# Substitutions in a nanobody designed against a DUF2092 protein

The target was a DUF2092 domain-containing protein from an Alphaproteobacteria bacterium: MGQTLRAQQFSFQAKTIRVYAENNGEPLHIFHTLKVIVDRPSRAAAEVTGDDGEDKLIFDGKTLTLFSVTDKKYVSIPVPEGTIERMLKEAVGRIGVDFPLADFLSDAPNKAFLTGVTSGRVVNTVTIDGAPYLHLFFSQPPGIELELWVGKSEQALPRRLIVTYRSLPGEPNFIAEFSDWNFSVHPSDSDFTFQPPPGAVQVALKPPAATPPTKGKGSKQ

The starting binder was a 118-residue nanobody: QVQLVESGGGLVQAGGSLRLSCAASRSIFPIYSMGWYRQAPGKQRELVADINIYGSTNYADSVKGRFTIARDNAKNTAYLQMNSLKPEDTAVYYCNADLRLLFPRDLWGQGTQVTVSS

Co-folded model of the target and the binder:
Amino acid sequence: MGQTLRAQQFSFQAKTIRVYAENNGEPLHIFHTLKVIVDRPSRAAAEVTGDDGEDKLIFDGKTLTLFSVTDKKYVSIPVPEGTIERMLKEAVGRIGVDFPLADFLSDAPNKAFLTGVTSGRVVNTVTIDGAPYLHLFFSQPPGIELELWVGKSEQALPRRLIVTYRSLPGEPNFIAEFSDWNFSVHPSDSDFTFQPPPGAVQVALKPPAATPPTKGKGSKQ
Amino acid sequence: QVQLVESGGGLVQAGGSLRLSCAASRSIFPIYSMGWYRQAPGKQRELVADINIYGSTNYADSVKGRFTIARDNAKNTAYLQMNSLKPEDTAVYYCNADLRLLFPRDLWGQGTQVTVSS
Repeated sequence: MGQTLRAQQFSFQAKTIRVYAENNGEPLHIFHTLKVIVDRPSRAAAEVTGDDGEDKLIFDGKTLTLFSVTDKKYVSIPVPEGTIERMLKEAVGRIGVDFPLADFLSDAPNKAFLTGVTSGRVVNTVTIDGAPYLHLFFSQPPGIELELWVGKSEQALPRRLIVTYRSLPGEPNFIAEFSDWNFSVHPSDSDFTFQPPPGAVQVALKPPAATPPTKGKGSKQ
Repeated sequence: QVQLVESGGGLVQAGGSLRLSCAASRSIFPIYSMGWYRQAPGKQRELVADINIYGSTNYADSVKGRFTIARDNAKNTAYLQMNSLKPEDTAVYYCNADLRLLFPRDLWGQGTQVTVSS
């Protein structure tokens, strides 16, 4: 997995599910589709769509833009040293963007994913859509459990990720299923350029409120 | 377009109680963290209480044991129960909803005045 995701240019999709608890503890779910394009070392773009609308992340090597298509609002953040790794520290660490897949965009994806992990094991081998996958389980304090399905091929591509927060009420989870891996993508400059559409308003940030559960860096101040 | 509308403010004598409500104009995603902030004249806005998507709460030291935050996702409403009110609780109280998916969403109500007389 880690060497494959170090590729200079690639894209993928993920369908994601987040759980929330109602007043009576019932677990309910919200779905999103995520599309990601990576152009190492200095450009990345992501798009999240779902029932709540459409958000975009655009990094052009100098400026990180976070844009709500639905609300027509954006923030622009300068990123010193212009790398994806620095951009991720700004987005997840300082701004508190809830991006559990951030580790897969890191310069060292296996190391990033395993950061804080205290144990791991192979659960089994499963078949998904006619192809074999290893089902891996990892534990990370405080009470974070990670399940990862990776292809048994030499590429070892992620197929499914589950993050469970055993220490939180209702033991909420985040689920991602990956598809449409493309290592022959030819991204254009326009994929990483933000021009505010008519009516879009730049806004300022406030400090994060209570932090939602995340896997990745910057979950605490 | 989601709007937050506070209600339940007013004038109350010290030792009294008020319940603030914050209603969303349409369904918001339950993954928002909801919060109450207040701003007294000549002071900066300060956090009073917040509650995350899992029901975990956080309170300012000045209100612990007196105020209780709750949420009702089915009604798209957050509540602040304020007991044992003091004159120093006098402020405009603002509802906030915060979600930091890719775009950091920060929704604010117009505020409701709470005045506590001696």

At the start, the binder's CDR3 made most of the contacts. Its L102 and F103 lay against target strands carrying V48, L57, L66 and Y74, while its R105 formed salt bridges with target D55 and D71. Binder D98 paired with K206 in a target loop, and CDR1 touched target Y20 and I30. Numbering is sequential along each chain, not by an antibody scheme.

All structures and outcomes here were computed, and none was measured in the lab. Each candidate was built on and compared with the template, meaning the best design up to that point. Substitutions were carried forward only when a candidate became the template.

## F29A/Y54G

Predicted affinity decreased with F29A/Y54G, and the complex could not be modelled with confidence. In CDR1, F29 had made no consistent target contact, whereas Y54 in CDR2 had rested on target L168 and P172. Losing that ring is a plausible cause, although F29 may also have supported its own loop.

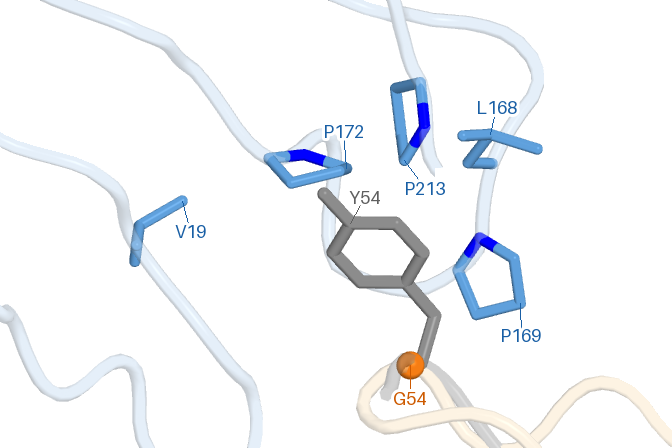
Y54G overlaid on the earlier pose near target L168, P169 and P172, with the old side chain gray, the new residue orange and the target's residues blue. The close-ups each come from a single predicted structure, whose polar contacts are dashed; only those that persist from model to model count as bonds in the text.

## D50E/L101F

D50E/L101F left predicted affinity essentially unchanged. In CDR3, F101 kept the leucine's contact with target H32 and reached R18, but its backbone hydrogen bond to target D98 disappeared. In CDR2, E50 lost the aspartate's faint contact with target A209 and A210. Gains and losses may have cancelled.

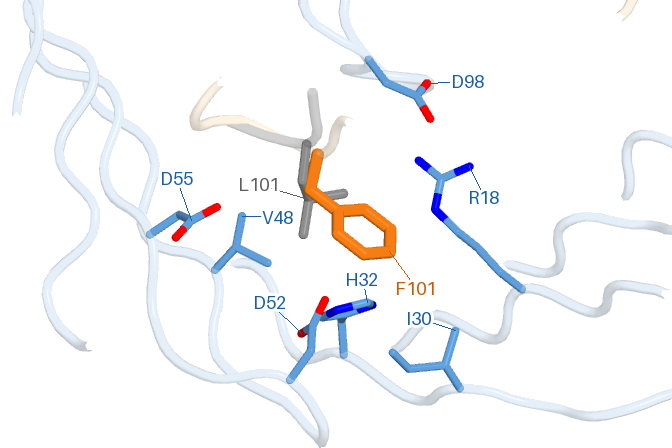
L101F beside target R18, H32 and D98.

## F29R/L101G

The F29R/L101G candidate was expected to enhance affinity, and it became the template. Where F29 had had no regular partner, R29 formed a salt bridge with target D52 and hydrogen-bonded to its backbone. G101 gave up packing on target H32 but kept the backbone bond to target D98.

The pose shifted, bringing binder R26 to target E22 and binder Y37 onto target P207. Arginine suits this acidic loop, and glycine may have let CDR3 settle differently, but their contributions could not be separated.

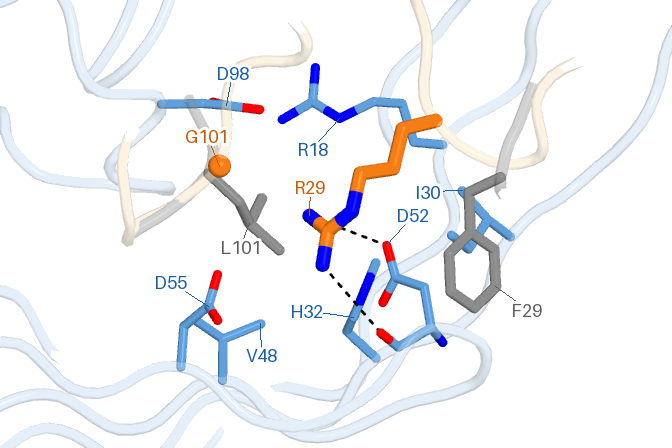
L101G and F29R near target H32, D52, D55 and D98.

## S56E/L102F

S56E/L102F had no appreciable effect on predicted affinity. F102 touched the same target residues as the leucine had, including V48, L57 and F99, suggesting that this hydrophobic patch had room for a phenyl ring but gained little from it. Neither serine nor glutamate at binder position 56, in CDR2, engaged the target consistently.

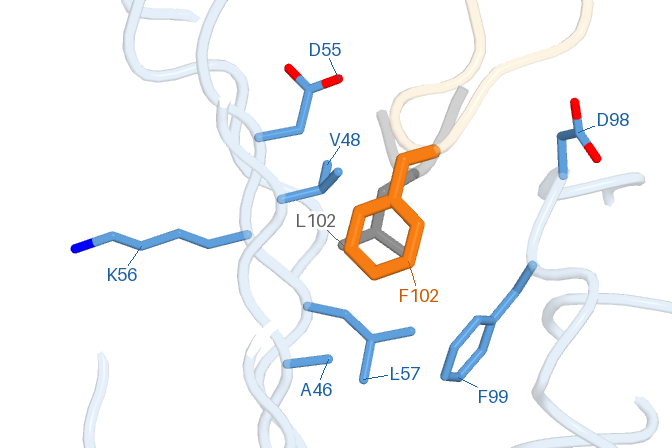
L102F against target V48, L57 and F99.

## G101N/F103P

A large decrease in predicted affinity followed G101N/F103P, with no reliable pose. F103 had packed against target L66, F67, S68, K73 and Y74 and made a backbone hydrogen bond to D55. Proline lacks the aromatic ring and restricts the backbone, while asparagine removes the flexibility of G101. Either could have disrupted the tip of CDR3.

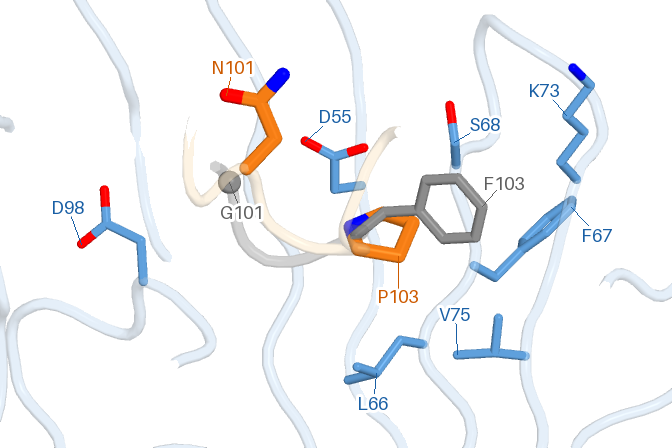
F103P and G101N near target D55, L66, F67 and D98.

## I28V/Y32H

Predicted affinity held steady with I28V/Y32H, both in CDR1. V28 retained the backbone hydrogen bond to target Y20 but no longer reached target I30, and the new histidine lost the tyrosine's contact with target Q221. Neither lost contact appeared to matter much.

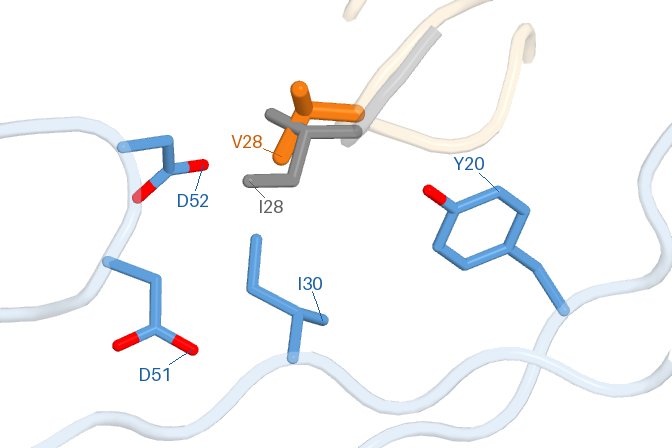
I28V near target Y20, I30, D51 and D52.

## S56K/R105Y

With S56K/R105Y, predicted affinity increased, and this candidate took over as the template. Binder R105 had formed salt bridges with target D55 and D71 and a hydrogen bond to S68. Y105 instead packed against D55 and S68 and hydrogen-bonded to both, while binder R29 picked up a salt bridge to D55.

Tyrosine may fit here because it offers a broad ring along with a polar tip. The new lysine only grazed target T214, so Y105 seemed the likelier contributor, though it was not tested alone.

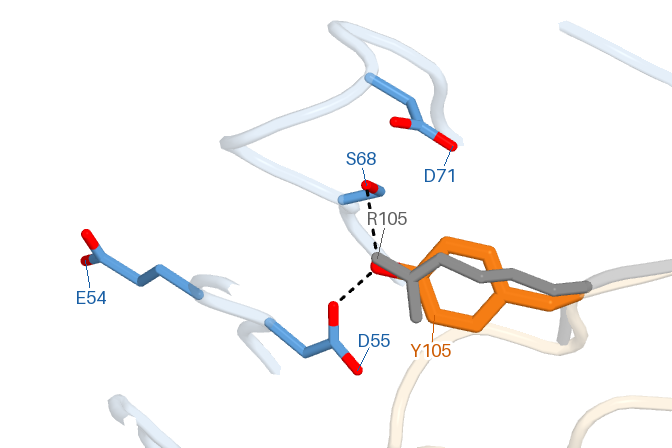
R105Y beside target D55, S68 and D71.

## N58S/G101L

N58S/G101L was expected to reduce affinity sharply. The restored leucine packed on target H32, V48 and D55, yet binder Y105 lost its hold on D55 and S68. A side chain at 101 may therefore compete with the arrangement that seats Y105. In CDR2, position 58 made only marginal contact before and after, around target T211.

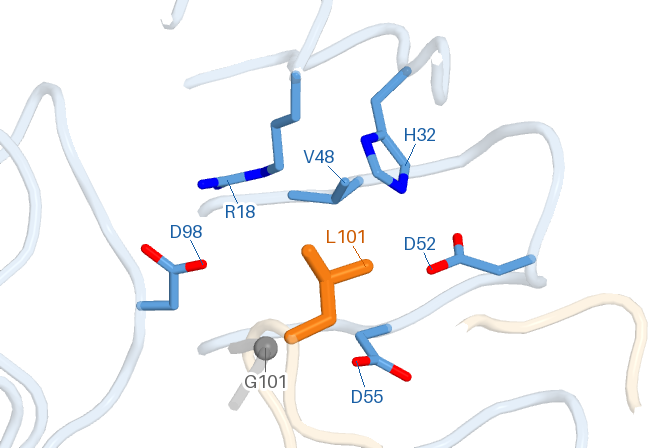
G101L among target H32, V48, D55 and D98.

## F103R/Y105N

Predicted affinity fell steeply for F103R/Y105N. R103 left the phenylalanine's site around target L66 and Y74 to form salt bridges with D55 and D71. N105 abandoned target D55 and S68 for K206. The pose moved, and binder R29 lost its bridge to target D55. The new charge pairs apparently could not make up for the packing of the aromatic rings.

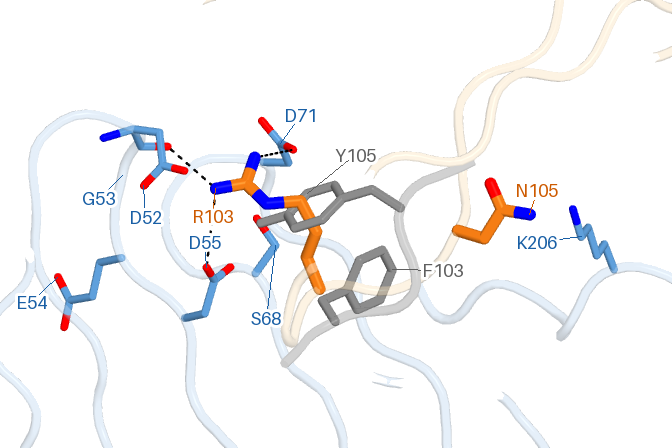
F103R and Y105N near target D52, D55, S68, D71 and K206.

## Y32S/S33N

Y32S/S33N produced a large increase in predicted affinity and became the template. In this stretch of CDR1, Y32 had lacked a consistent partner in the previous template, whereas S32 lay against target E22. Position 33 had no lasting contact before or after.

Elsewhere, binder I53 gained packing on target A21, and binder R100 formed a salt bridge with target D98, though it also approached the positively charged R18. Removing the bulky tyrosine may have allowed a closer fit, but the direct contacts hardly explain so large a gain.

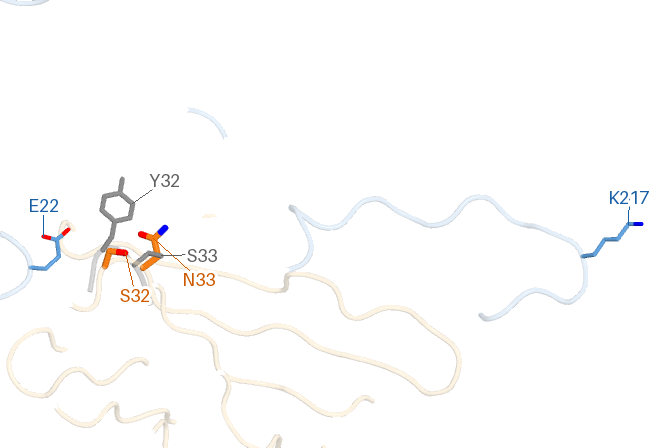
Y32S and S33N with target E22 and K217.

## I53L/F103I

I53L/F103I greatly decreased predicted affinity and yielded no dependable model of the complex. In CDR2, I53 had rested on target A21 and E22, while F103 had covered the strand surface at target L66, F67, Y74 and V75. Both replacements were hydrophobic, which suggested that shape mattered too. Branched isoleucine is a poor mimic of a flat ring, although I53L may share the blame.

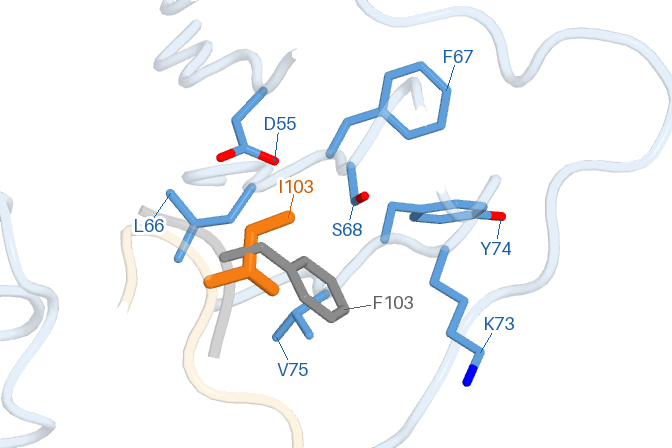
F103I near target L66, F67, Y74 and V75.

## D98S/R100K

Little changed in predicted affinity with D98S/R100K, both in CDR3. Binder S98 replaced a salt bridge to target K206 with a hydrogen bond, and binder D106 supplied a new bridge to that lysine. K100 kept the arginine's packing and its bridge to target E22. It lost the bridge to target D98, but also the unfavorable closeness to R18. These exchanges may have balanced out.

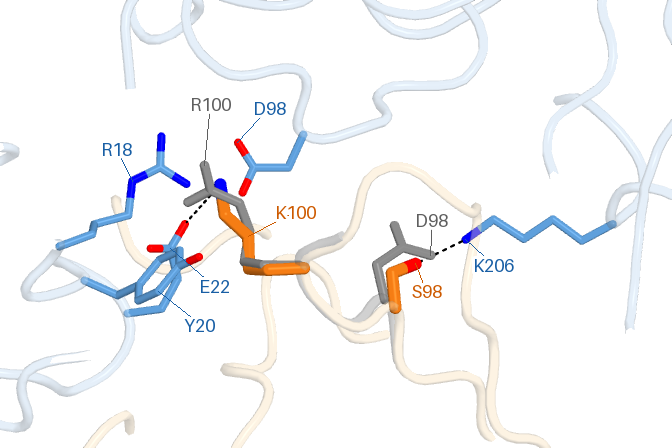
R100K and D98S with target R18, Y20, E22, D98 and K206.

## Y54W/L102W

The Y54W/L102W pair was expected to reduce affinity substantially. W102 reached further across the target, to L34 and A46, but lost the leucine's backbone hydrogen bond to D55 and bonded to the target D98 backbone instead. W54 left target L168 for A21 and T214, and binder I53 lost its contact with A21. Either tryptophan may have been too bulky to preserve the fit of its loop.

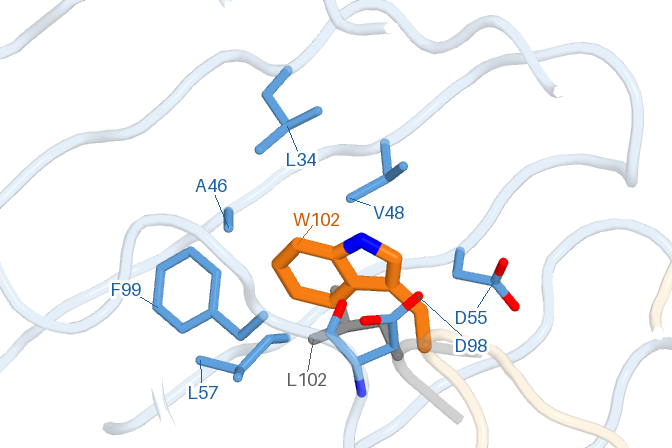
L102W among target L34, A46, V48, L57 and F99.

## S32R/N58G

S32R/N58G was roughly neutral for predicted affinity. R32 still touched target E22 and added hydrogen bonds to the backbones of G96 and T214. G58 traded a glancing contact with target A209 for a backbone bond to T211. The added bonds brought no net benefit, but position 32 evidently could accept a long, flexible side chain, so small size alone seemed unlikely to explain the earlier gain with serine.

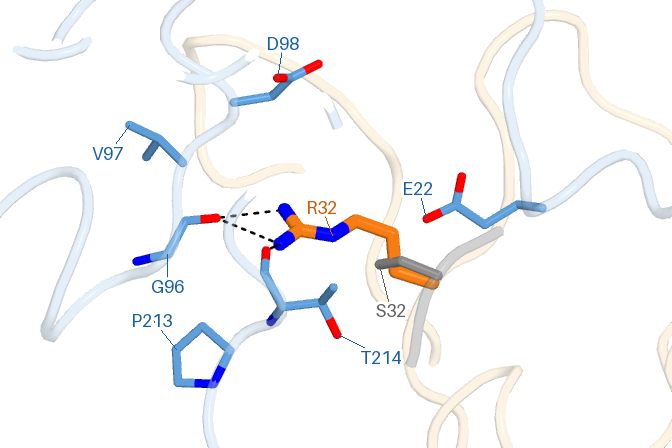
S32R near target E22, G96 and T214.

## D98E/F103L

Predicted affinity dropped markedly with D98E/F103L. Binder E98 preserved the salt bridge to target K206. L103, however, kept only L66 of the phenylalanine's partners and moved toward target D55, K56 and L57, next to the usual seat of binder L102. The whole pose shifted, probably because leucine could not fill the ring's site, though the longer glutamate may have contributed.

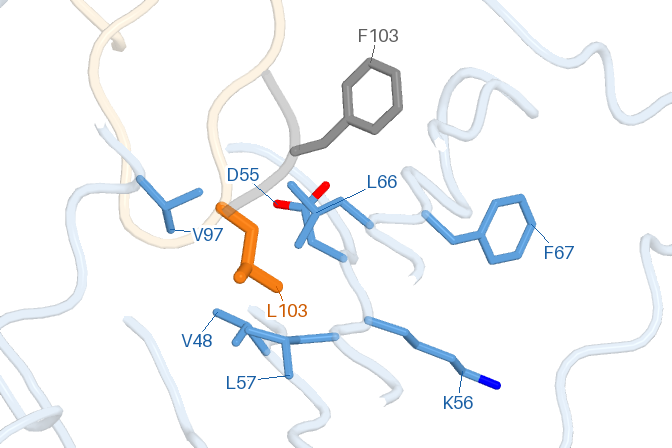
F103L near target D55, K56, L57 and L66.

## R29A/I31S

For R29A/I31S, the decrease in predicted affinity was large. Alanine lost the arginine's salt bridges to target D52 and D55 and merely brushed Y20. S31 touched target Q221, whereas I31 had only skimmed E22. As the binder repositioned, its R26 also lost a bridge to target E26, and its I28 left D51 and D52. This pattern suggested that R29 had anchored CDR1 to the acidic loop.

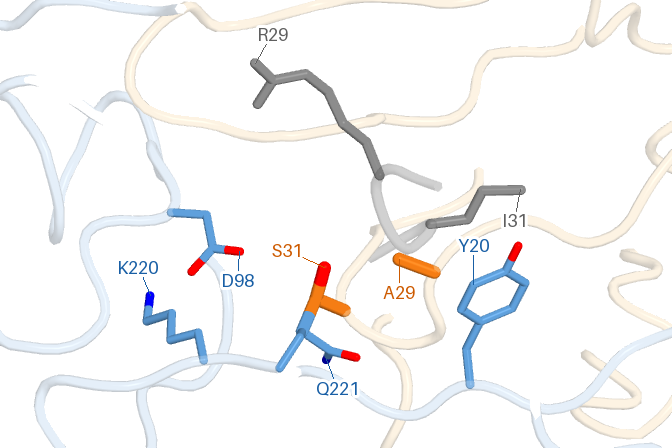
R29A and I31S, with the old binder overlaid on the new pose, near target Y20, D98 and Q221.

## L102F/F103M

L102F/F103M was expected to reduce affinity considerably. M103 retained target L66, F67 and S68 but lost K73, Y74 and V75. F102 moved off target V48 and F99 toward L66 and V97, and the pose changed. Because L102F had been tolerated in an earlier template, the loss of the ring at 103 was the more likely cause.

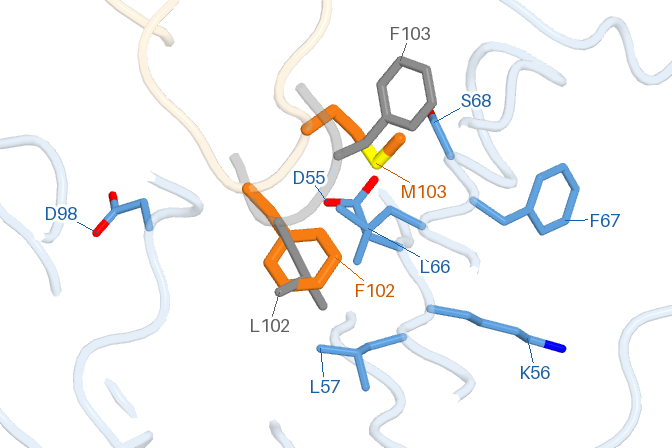
L102F and F103M near target D55, L57, L66 and F67.

## What the predictions favor

The best design carried F29R/Y32S/S33N/S56K/L101G/R105Y. Its interface was modelled with confidence, and its predicted affinity was far above that of the starting nanobody.

Its sequence was: QVQLVESGGGLVQAGGSLRLSCAASRSIRPISNMGWYRQAPGKQRELVADINIYGKTNYADSVKGRFTIARDNAKNTAYLQMNSLKPEDTAVYYCNADLRGLFPYDLWGQGTQVTVSS

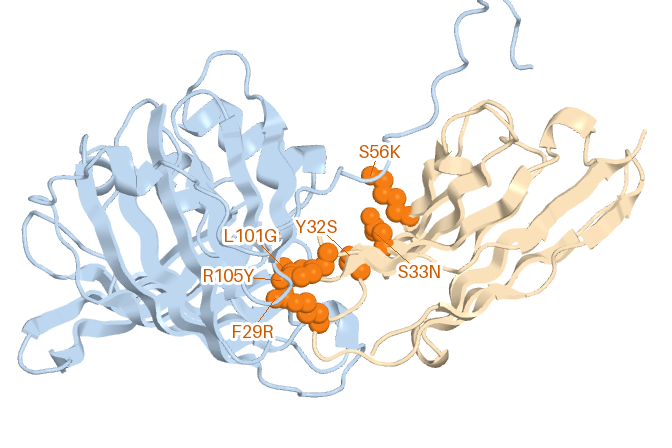
The whole final complex, with the target pale blue, the binder pale orange and side chains that differ from the start as orange spheres.

Against this target, the predictions favored a hydrophobic CDR3 tip laid on the strands. That meant leucine at binder position 102, where phenylalanine could also fit, against target V48, L57 and F99. Beside it, F103 covered target L66, F67, Y74 and V75, and P104 packed on L66, I95 and L205. Glycine was preferred at binder position 101, and tyrosine at 105, facing target D55 and S68.

Around this core, the models favored complementary charges: binder R29 for target D52 and D55, arginine or lysine at binder position 100 for target E22, and an acidic or hydrogen-bonding partner for target K206. They also favored the binder's S32/N33 pair, with I53 and Y54 retained against target A21 and L168.

The clearest thing to avoid was replacing F103, since every candidate that did so had much lower predicted affinity. Removing R29, restoring leucine at 101 and installing tryptophans at 54 and 102 also looked unfavorable. Because substitutions always came in pairs, these single-position preferences remain inferences.